The target is an archaeal arsenate reductase, or possibly one domain of it. The site is a patch of helices and loops where nonpolar side chains lie among acidic residues and exposed backbone.

Target sequence: MTFVYLYHYNRCSKSRQALQFLSDQSVSFELIDYHASPPSVETICDLIARSNHEPIEFVRKSSDLEFKPSGTLTDIATFLYTNPQHLQRPIIDVGTHVIIARPLKLLAVIPRFSSMFTDQ

The binder is a nanobody, starting from this sequence: DVQLQESGGGLVQAGGSLRLSCAASGSISSIYAMGWWRQAPGKEREFVARIIRGVSTLLADSVKGRFTISIDSAENTLALQMNRLKPEDTAVYYCFALKDRHYWGQGTQVTVSS

Numbering runs sequentially along each chain and follows no antibody scheme. All structures and outcomes here are computed, and none has been checked by experiment.

At the start, the binder's three CDR loops gather around target A49, while its framework residue W37 rests against target N52. Every change is made to the binder, and each design builds on the current lead, the best so far, and is compared with it.

## Design 1: Y32W/R50M

Binder Y32 in CDR1 lies against target C45, A49 and L73. Binder R50 in CDR2 touches target A49 and R50 and hydrogen-bonds to the former's backbone. With Y32W/R50M, predicted affinity is much lower, and the binder cannot be placed reliably. A bulkier ring or the loss of arginine's hydrogen bonding could be responsible.

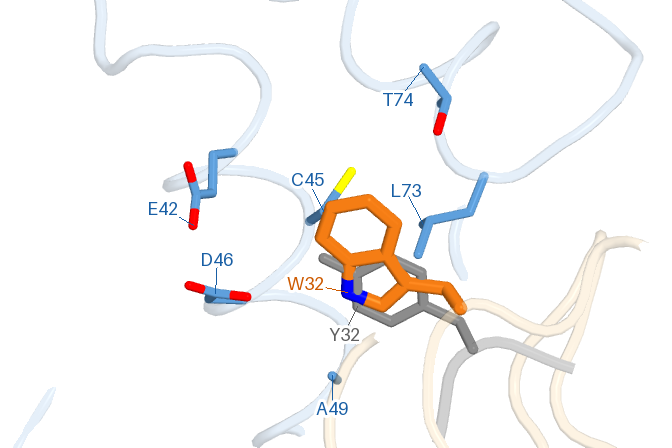
Y32W is shown near target C45, A49 and L73, with the old side chain gray, the new one orange and target residues blue. Here and below, any dashes link polar atoms that lie close in one sampled model; the description keeps to bonds found in a majority of the models.

## Design 2: I52W

I52W enlarges a CDR2 residue that contacts target A49 and R50. Predicted affinity falls sharply. No dependable pose emerges, suggesting that the indole ring is too large for this spot against the helix.

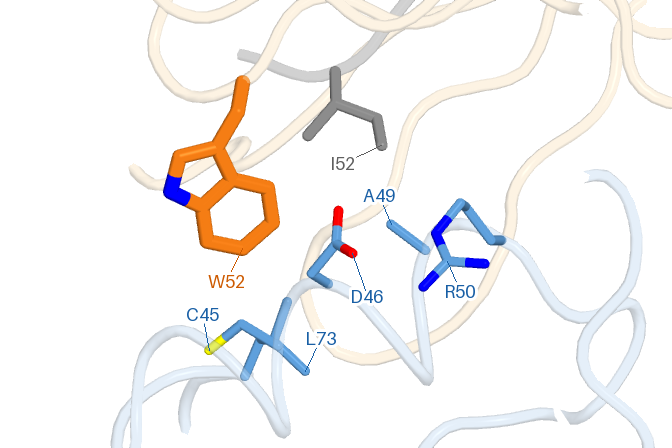
I52W is shown near target D46, A49 and R50.

## Design 3: H102R

Binder H102 in CDR3 leans on target E54 and hydrogen-bonds to it through its own backbone. H102R gives lower predicted affinity. Arginine keeps those contacts and adds hydrogen bonds to the backbone of target I48, S51 and H53, so the contacts do not explain the decline.

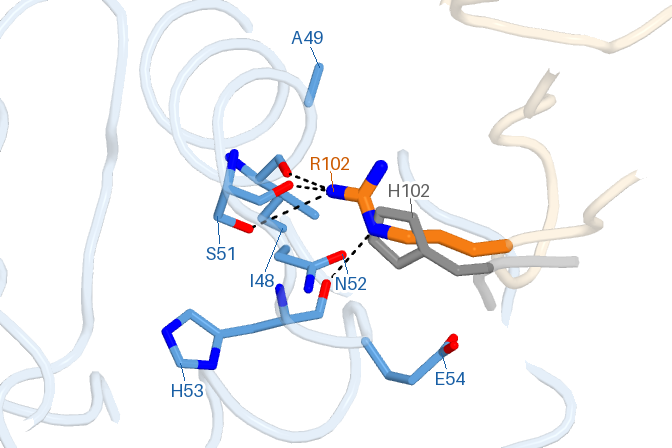
H102R appears beside target I48, S51, H53 and E54.

## Design 4: L59D

L59D replaces a CDR2 leucine that only grazes target T96. Predicted affinity is higher, and this becomes the current lead. Aspartate makes no lasting target contact; a charged group may simply suit a largely exposed position better.

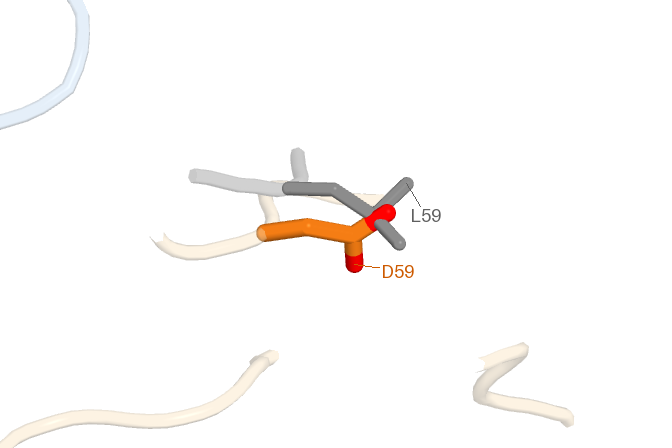
L59D is shown with no target residue close enough to draw.

## Design 5: L58G/L98I

Binder L58 in CDR2 rests on target R50 and T96, and binder L98 in CDR3 on target A49, P55 and L73. L58G/L98I makes predicted affinity much lower. Glycine loses the leucine's contacts, isoleucine also reaches target I48, and the binder shifts, its R50 trading the hydrogen bond to target A49 for a salt bridge with target D46. Lost CDR2 packing may outweigh the gains.

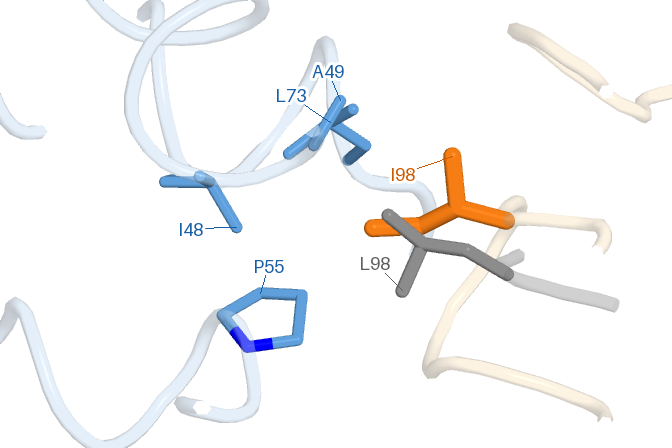
L98I is shown among target I48, A49, P55 and L73.

## Design 6: L98I

Here L98I is the only change, at the leucine touching target A49, P55 and L73. Predicted affinity is lower. Of those partners isoleucine retains only A49, so its branching seems to fit this pose less well. The steeper fall in design 5 suggests that L58G carries its own cost there.

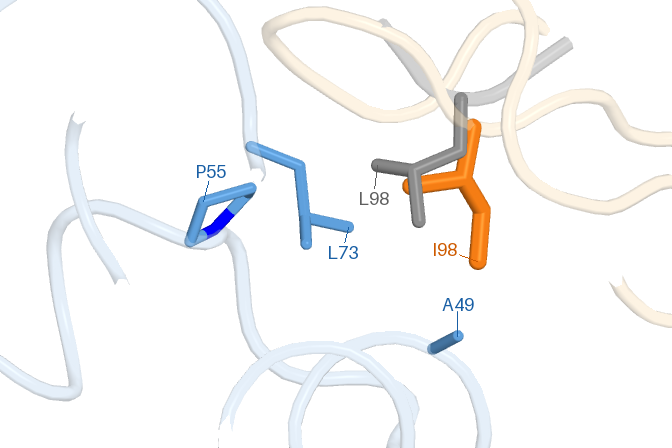
L98I is shown with target A49, P55 and L73.

## Design 7: G54A/V55T/H102K

G54A/V55T/H102K alters two CDR2 residues without stable target contacts and the histidine bonded to target E54. The result is much lower predicted affinity. Lysine hydrogen-bonds to the backbone of target I48, S51 and H53, while binder R50 loses its hydrogen bond to target A49 and binder I52 its packing there. The new CDR2 residues still make no stable contact, but might distort their loop.

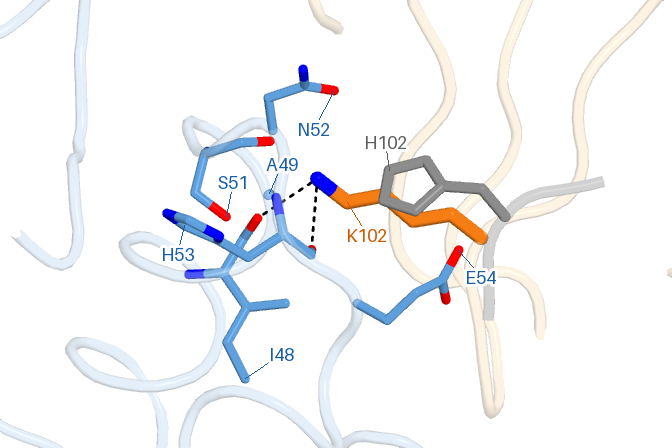
H102K appears near target I48, S51, H53 and E54.

## Design 8: Y32P/A33V/H102K

Binder Y32 contacts target C45, A49 and L73, its neighbor A33 has no steady partner, and binder H102 engages target E54. Y32P/A33V/H102K raises predicted affinity, and all three changes join L59D in the current lead.

Proline and valine both touch target L73, and lysine bonds to the backbone of target I48, S51 and H53, whose carbonyl oxygens suit its positive tip. The binder resettles: its framework W37 and F47 meet target R50, while CDR2 gives up some contacts with target A49 and R50. Since lysine forms the same bonds in design 7, the benefit probably depends on the combination.

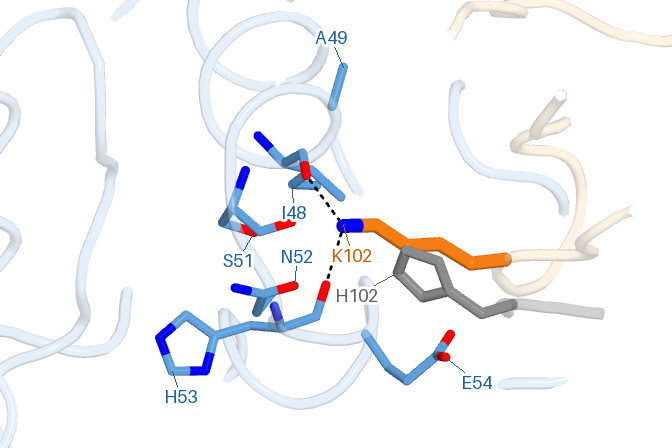
H102K is shown beside target I48 and the loop from S51 to E54.

## Design 9: S56R/R101Y

Binder S56 in CDR2 hydrogen-bonds to target E42, and binder R101 in CDR3 brushes target E54 and P55. Predicted affinity is far lower with S56R/R101Y. Arginine forms a salt bridge with target E42 and tyrosine meets target E54, but binder V55 leaves target E42 and binder R50 leaves target A49. The long arginine may push CDR2 away.

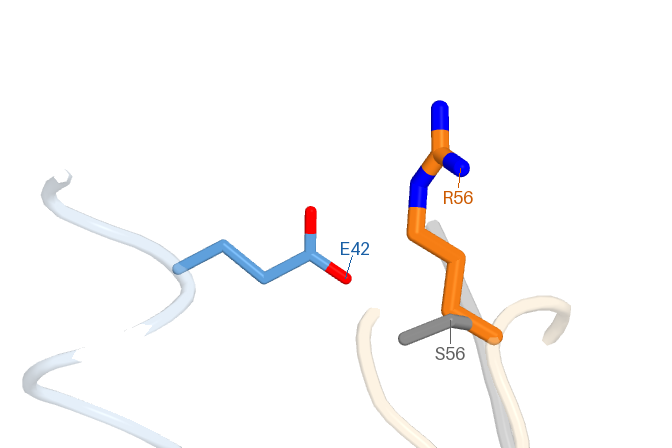
S56R is shown next to target E42.

## Design 10: D100E

D100E lengthens a CDR3 acid that skims target P55, G71, T72 and L73. Predicted affinity is essentially unchanged, and the current lead stays. Glutamate touches the same residues just as lightly, as might be expected at the interface's edge.

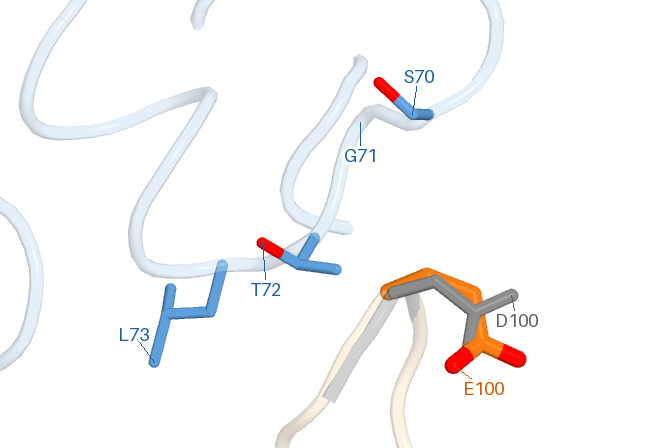
D100E appears beside target S70, G71, T72 and L73.

## Design 11: L58I

Binder L58 now only grazes target D46 and R50. L58I lowers predicted affinity greatly. Isoleucine keeps just a faint touch on target D46, a difference too small to explain the result.

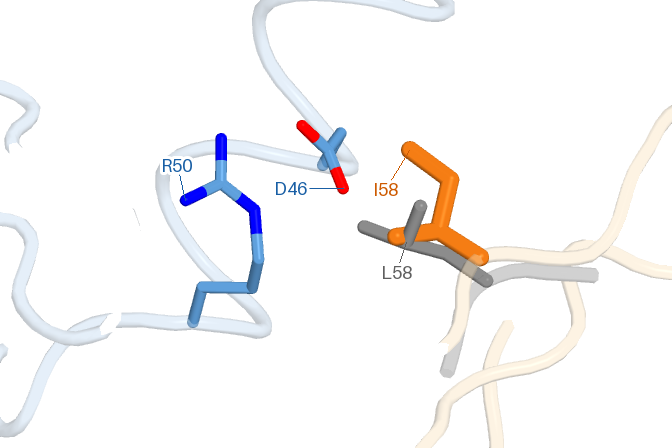
L58I is shown near target D46 and R50.

## Design 12: R50H/L98N/K102Q

R50H/L98N/K102Q replaces the arginine paired with target D46, the leucine against target I48, A49, P55 and L73, and the lysine bonded to the target backbone. Predicted affinity drops steeply, and no reliable pose is found. Removing two positive charges while putting an amide on a nonpolar patch plausibly undermines several anchors together.

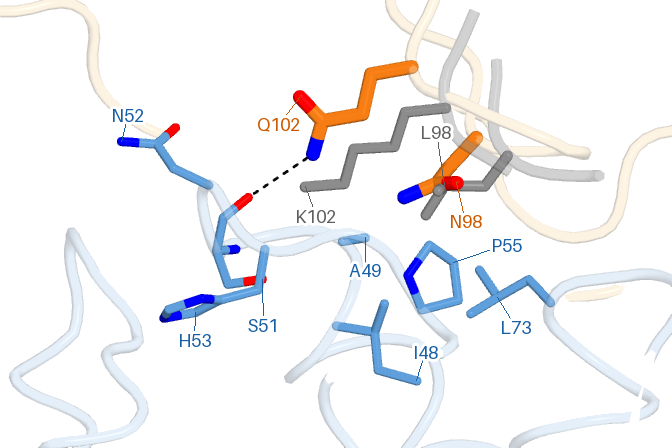
K102Q and L98N are shown with target I48, A49, S51, H53, P55 and L73.

## Design 13: P32L/D100E/R101H

Binder P32 rests on target L73, while binder D100 and R101 skim the area around target P55. P32L/D100E/R101H has lower predicted affinity. Leucine keeps the proline's contact, glutamate stays peripheral and histidine hydrogen-bonds to target E54. However, binder K102 loses its bond to target H53 and its packing on target E54, which may cost more than histidine adds.

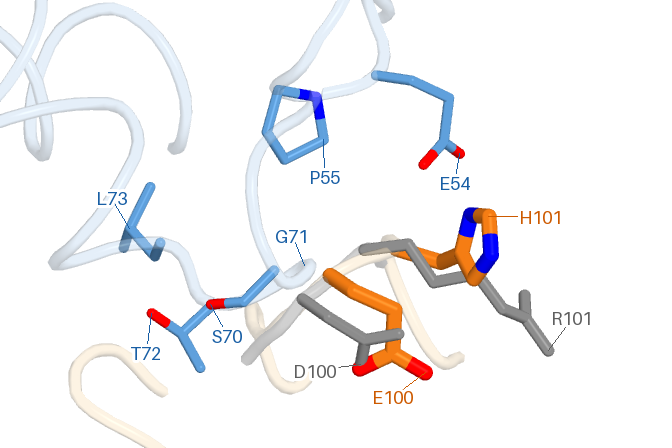
D100E and R101H appear near target E54, P55, G71 and T72.

## Design 14: L58G/L98I

In the current lead, binder L58 lightly touches target D46 and R50, and binder L98 sits against target I48, A49, P55 and L73. With L58G/L98I, predicted affinity is higher, and both changes are carried forward.

Isoleucine keeps all those partners, glycine has none, and binder I52 gains packing on target E42 and C45. Removing the side chain at 58 may let CDR2 settle against the helix. The same pair is costly in design 5, probably because that earlier pose relies on binder L58 and accommodates I98 less well.

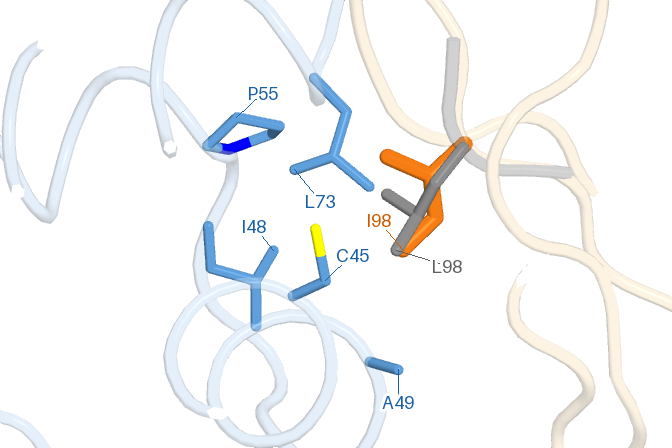
L98I is shown among target C45, I48, A49, P55 and L73.

## Design 15: R50K/S56E/D100M

Binder R50 contacts target D46 and A49, binder S56 bonds to target E42, and binder D100 brushes target P55, G71 and T72. R50K/S56E/D100M brings much lower predicted affinity. Lysine preserves the salt bridge but misses target A49, and methionine remains marginal. Glutamate loses the hydrogen bond to target E42 and likely repels that acid.

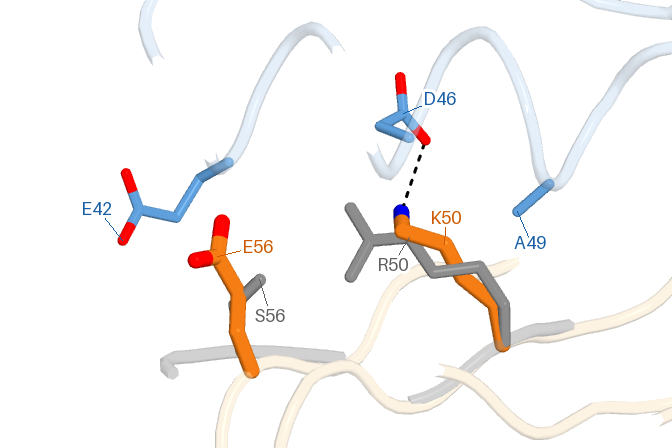
R50K and S56E are shown with target E42, D46 and A49.

## Design 16: R50G

R50G removes the binder side chain that pairs with target D46 and lies against target A49. Predicted affinity is far lower. Glycine makes no stable contact, and binder I52, V55 and S56 all lose hold of target E42. The arginine therefore appears both to grip the helix and to position the rest of CDR2.

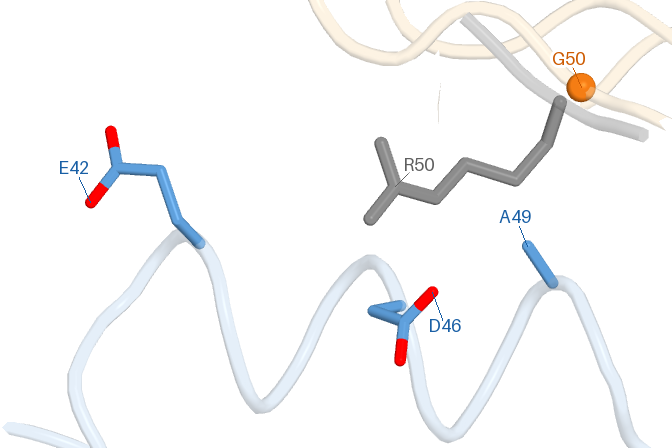
R50G appears near target E42, D46 and A49.

## Design 17: S56R/I98L

S56R/I98L replaces the serine bonded to target E42 and the isoleucine on target I48, A49, P55 and L73. A large fall in predicted affinity follows. Leucine keeps the same partners, while arginine forms a salt bridge with target E42 and binder V55 loses its contact there. The echo of design 9 points toward S56R, although it is never tested alone.

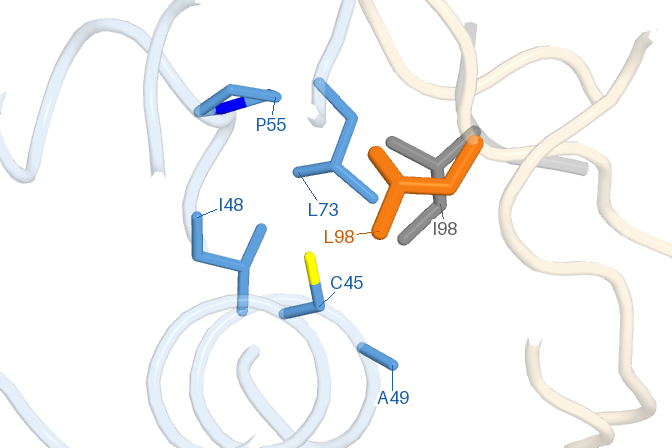
I98L is shown among target I48, A49, P55 and L73.

## Design 18: F96V

F96V shrinks a CDR3 residue that touches target A49. Predicted affinity stays about level, so the change is not kept. Valine has no steady contact, and binder W37 loses a hydrogen bond to the backbone of target A49. The contacts do not reveal why these losses are tolerated.

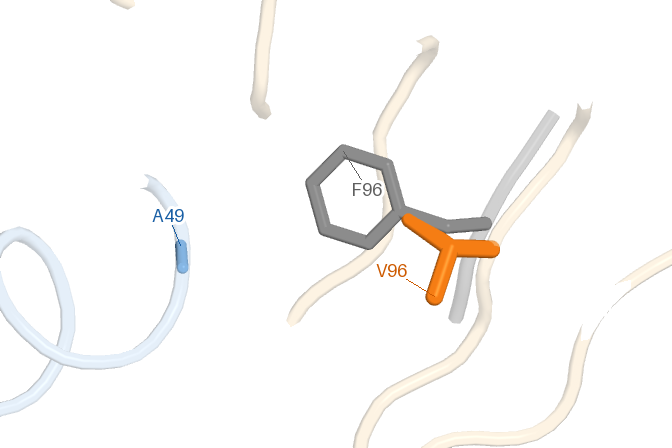
F96V is shown beside target A49.

## Design 19: K99R

Binder K99 in CDR3 shares a backbone-to-backbone hydrogen bond with target L73. K99R leaves predicted affinity about the same, and the current lead stands. The bond persists, presumably because it needs neither side chain.

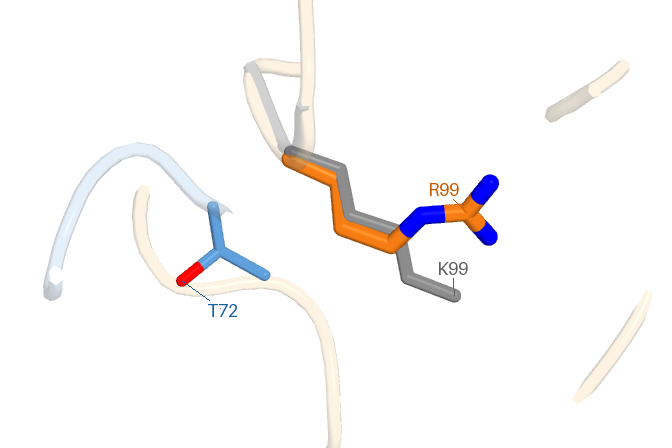
K99R is shown near target T72.

## What the target favors

Design 14 is the best overall, with much higher predicted affinity than the start and a confidently modelled interface. It carries Y32P/A33V/L58G/L59D/L98I/H102K.

Final sequence: DVQLQESGGGLVQAGGSLRLSCAASGSISSIPVMGWWRQAPGKEREFVARIIRGVSTGDADSVKGRFTISIDSAENTLALQMNRLKPEDTAVYYCFAIKDRKYWGQGTQVTVSS

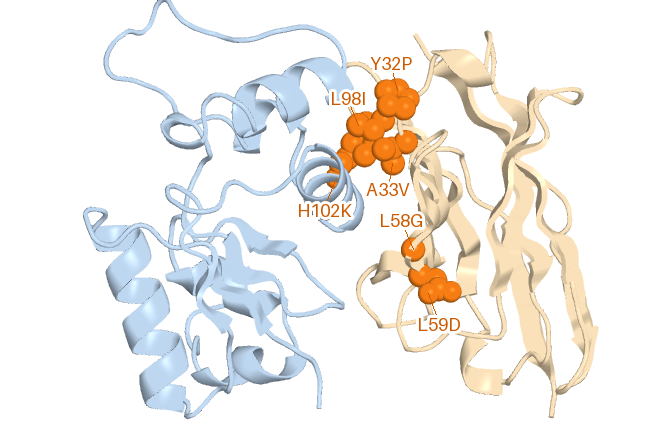
The final complex is shown with the target pale blue, the binder pale orange and side chains that differ from the start as orange spheres.

The predictions favor a nonpolar center with well-placed polar groups around it. Binder I98 covers target I48, A49, P55 and L73, and compact P32 and V33 in CDR1 also meet that leucine. Binder position 98 appears to want an aliphatic side chain, with the choice of leucine or isoleucine depending on the pose. The framework aromatics W37 and F47 extend the packing to target R50.

Among the polar contacts, arginine at binder position 50, paired with target D46, has the clearest support. The favored combination also has a small hydrogen-bonding serine at 56 facing target E42, and lysine at 102 reaching the backbone of target I48, S51 and H53. Aspartate is preferred to leucine at binder position 59, while F96V, K99R and D100E make little difference.

The predictions argue against tryptophan at binder position 52, isoleucine at 58 and stripping the side chain from 50, and against arginine at 102 in the starting design. Less certainly, since these changes come in groups, they disfavor bulk at 32, either charge at 56 and a polar residue at 98. An added hydrogen bond or salt bridge does not ensure higher predicted affinity on this surface, especially when neighboring packing is lost.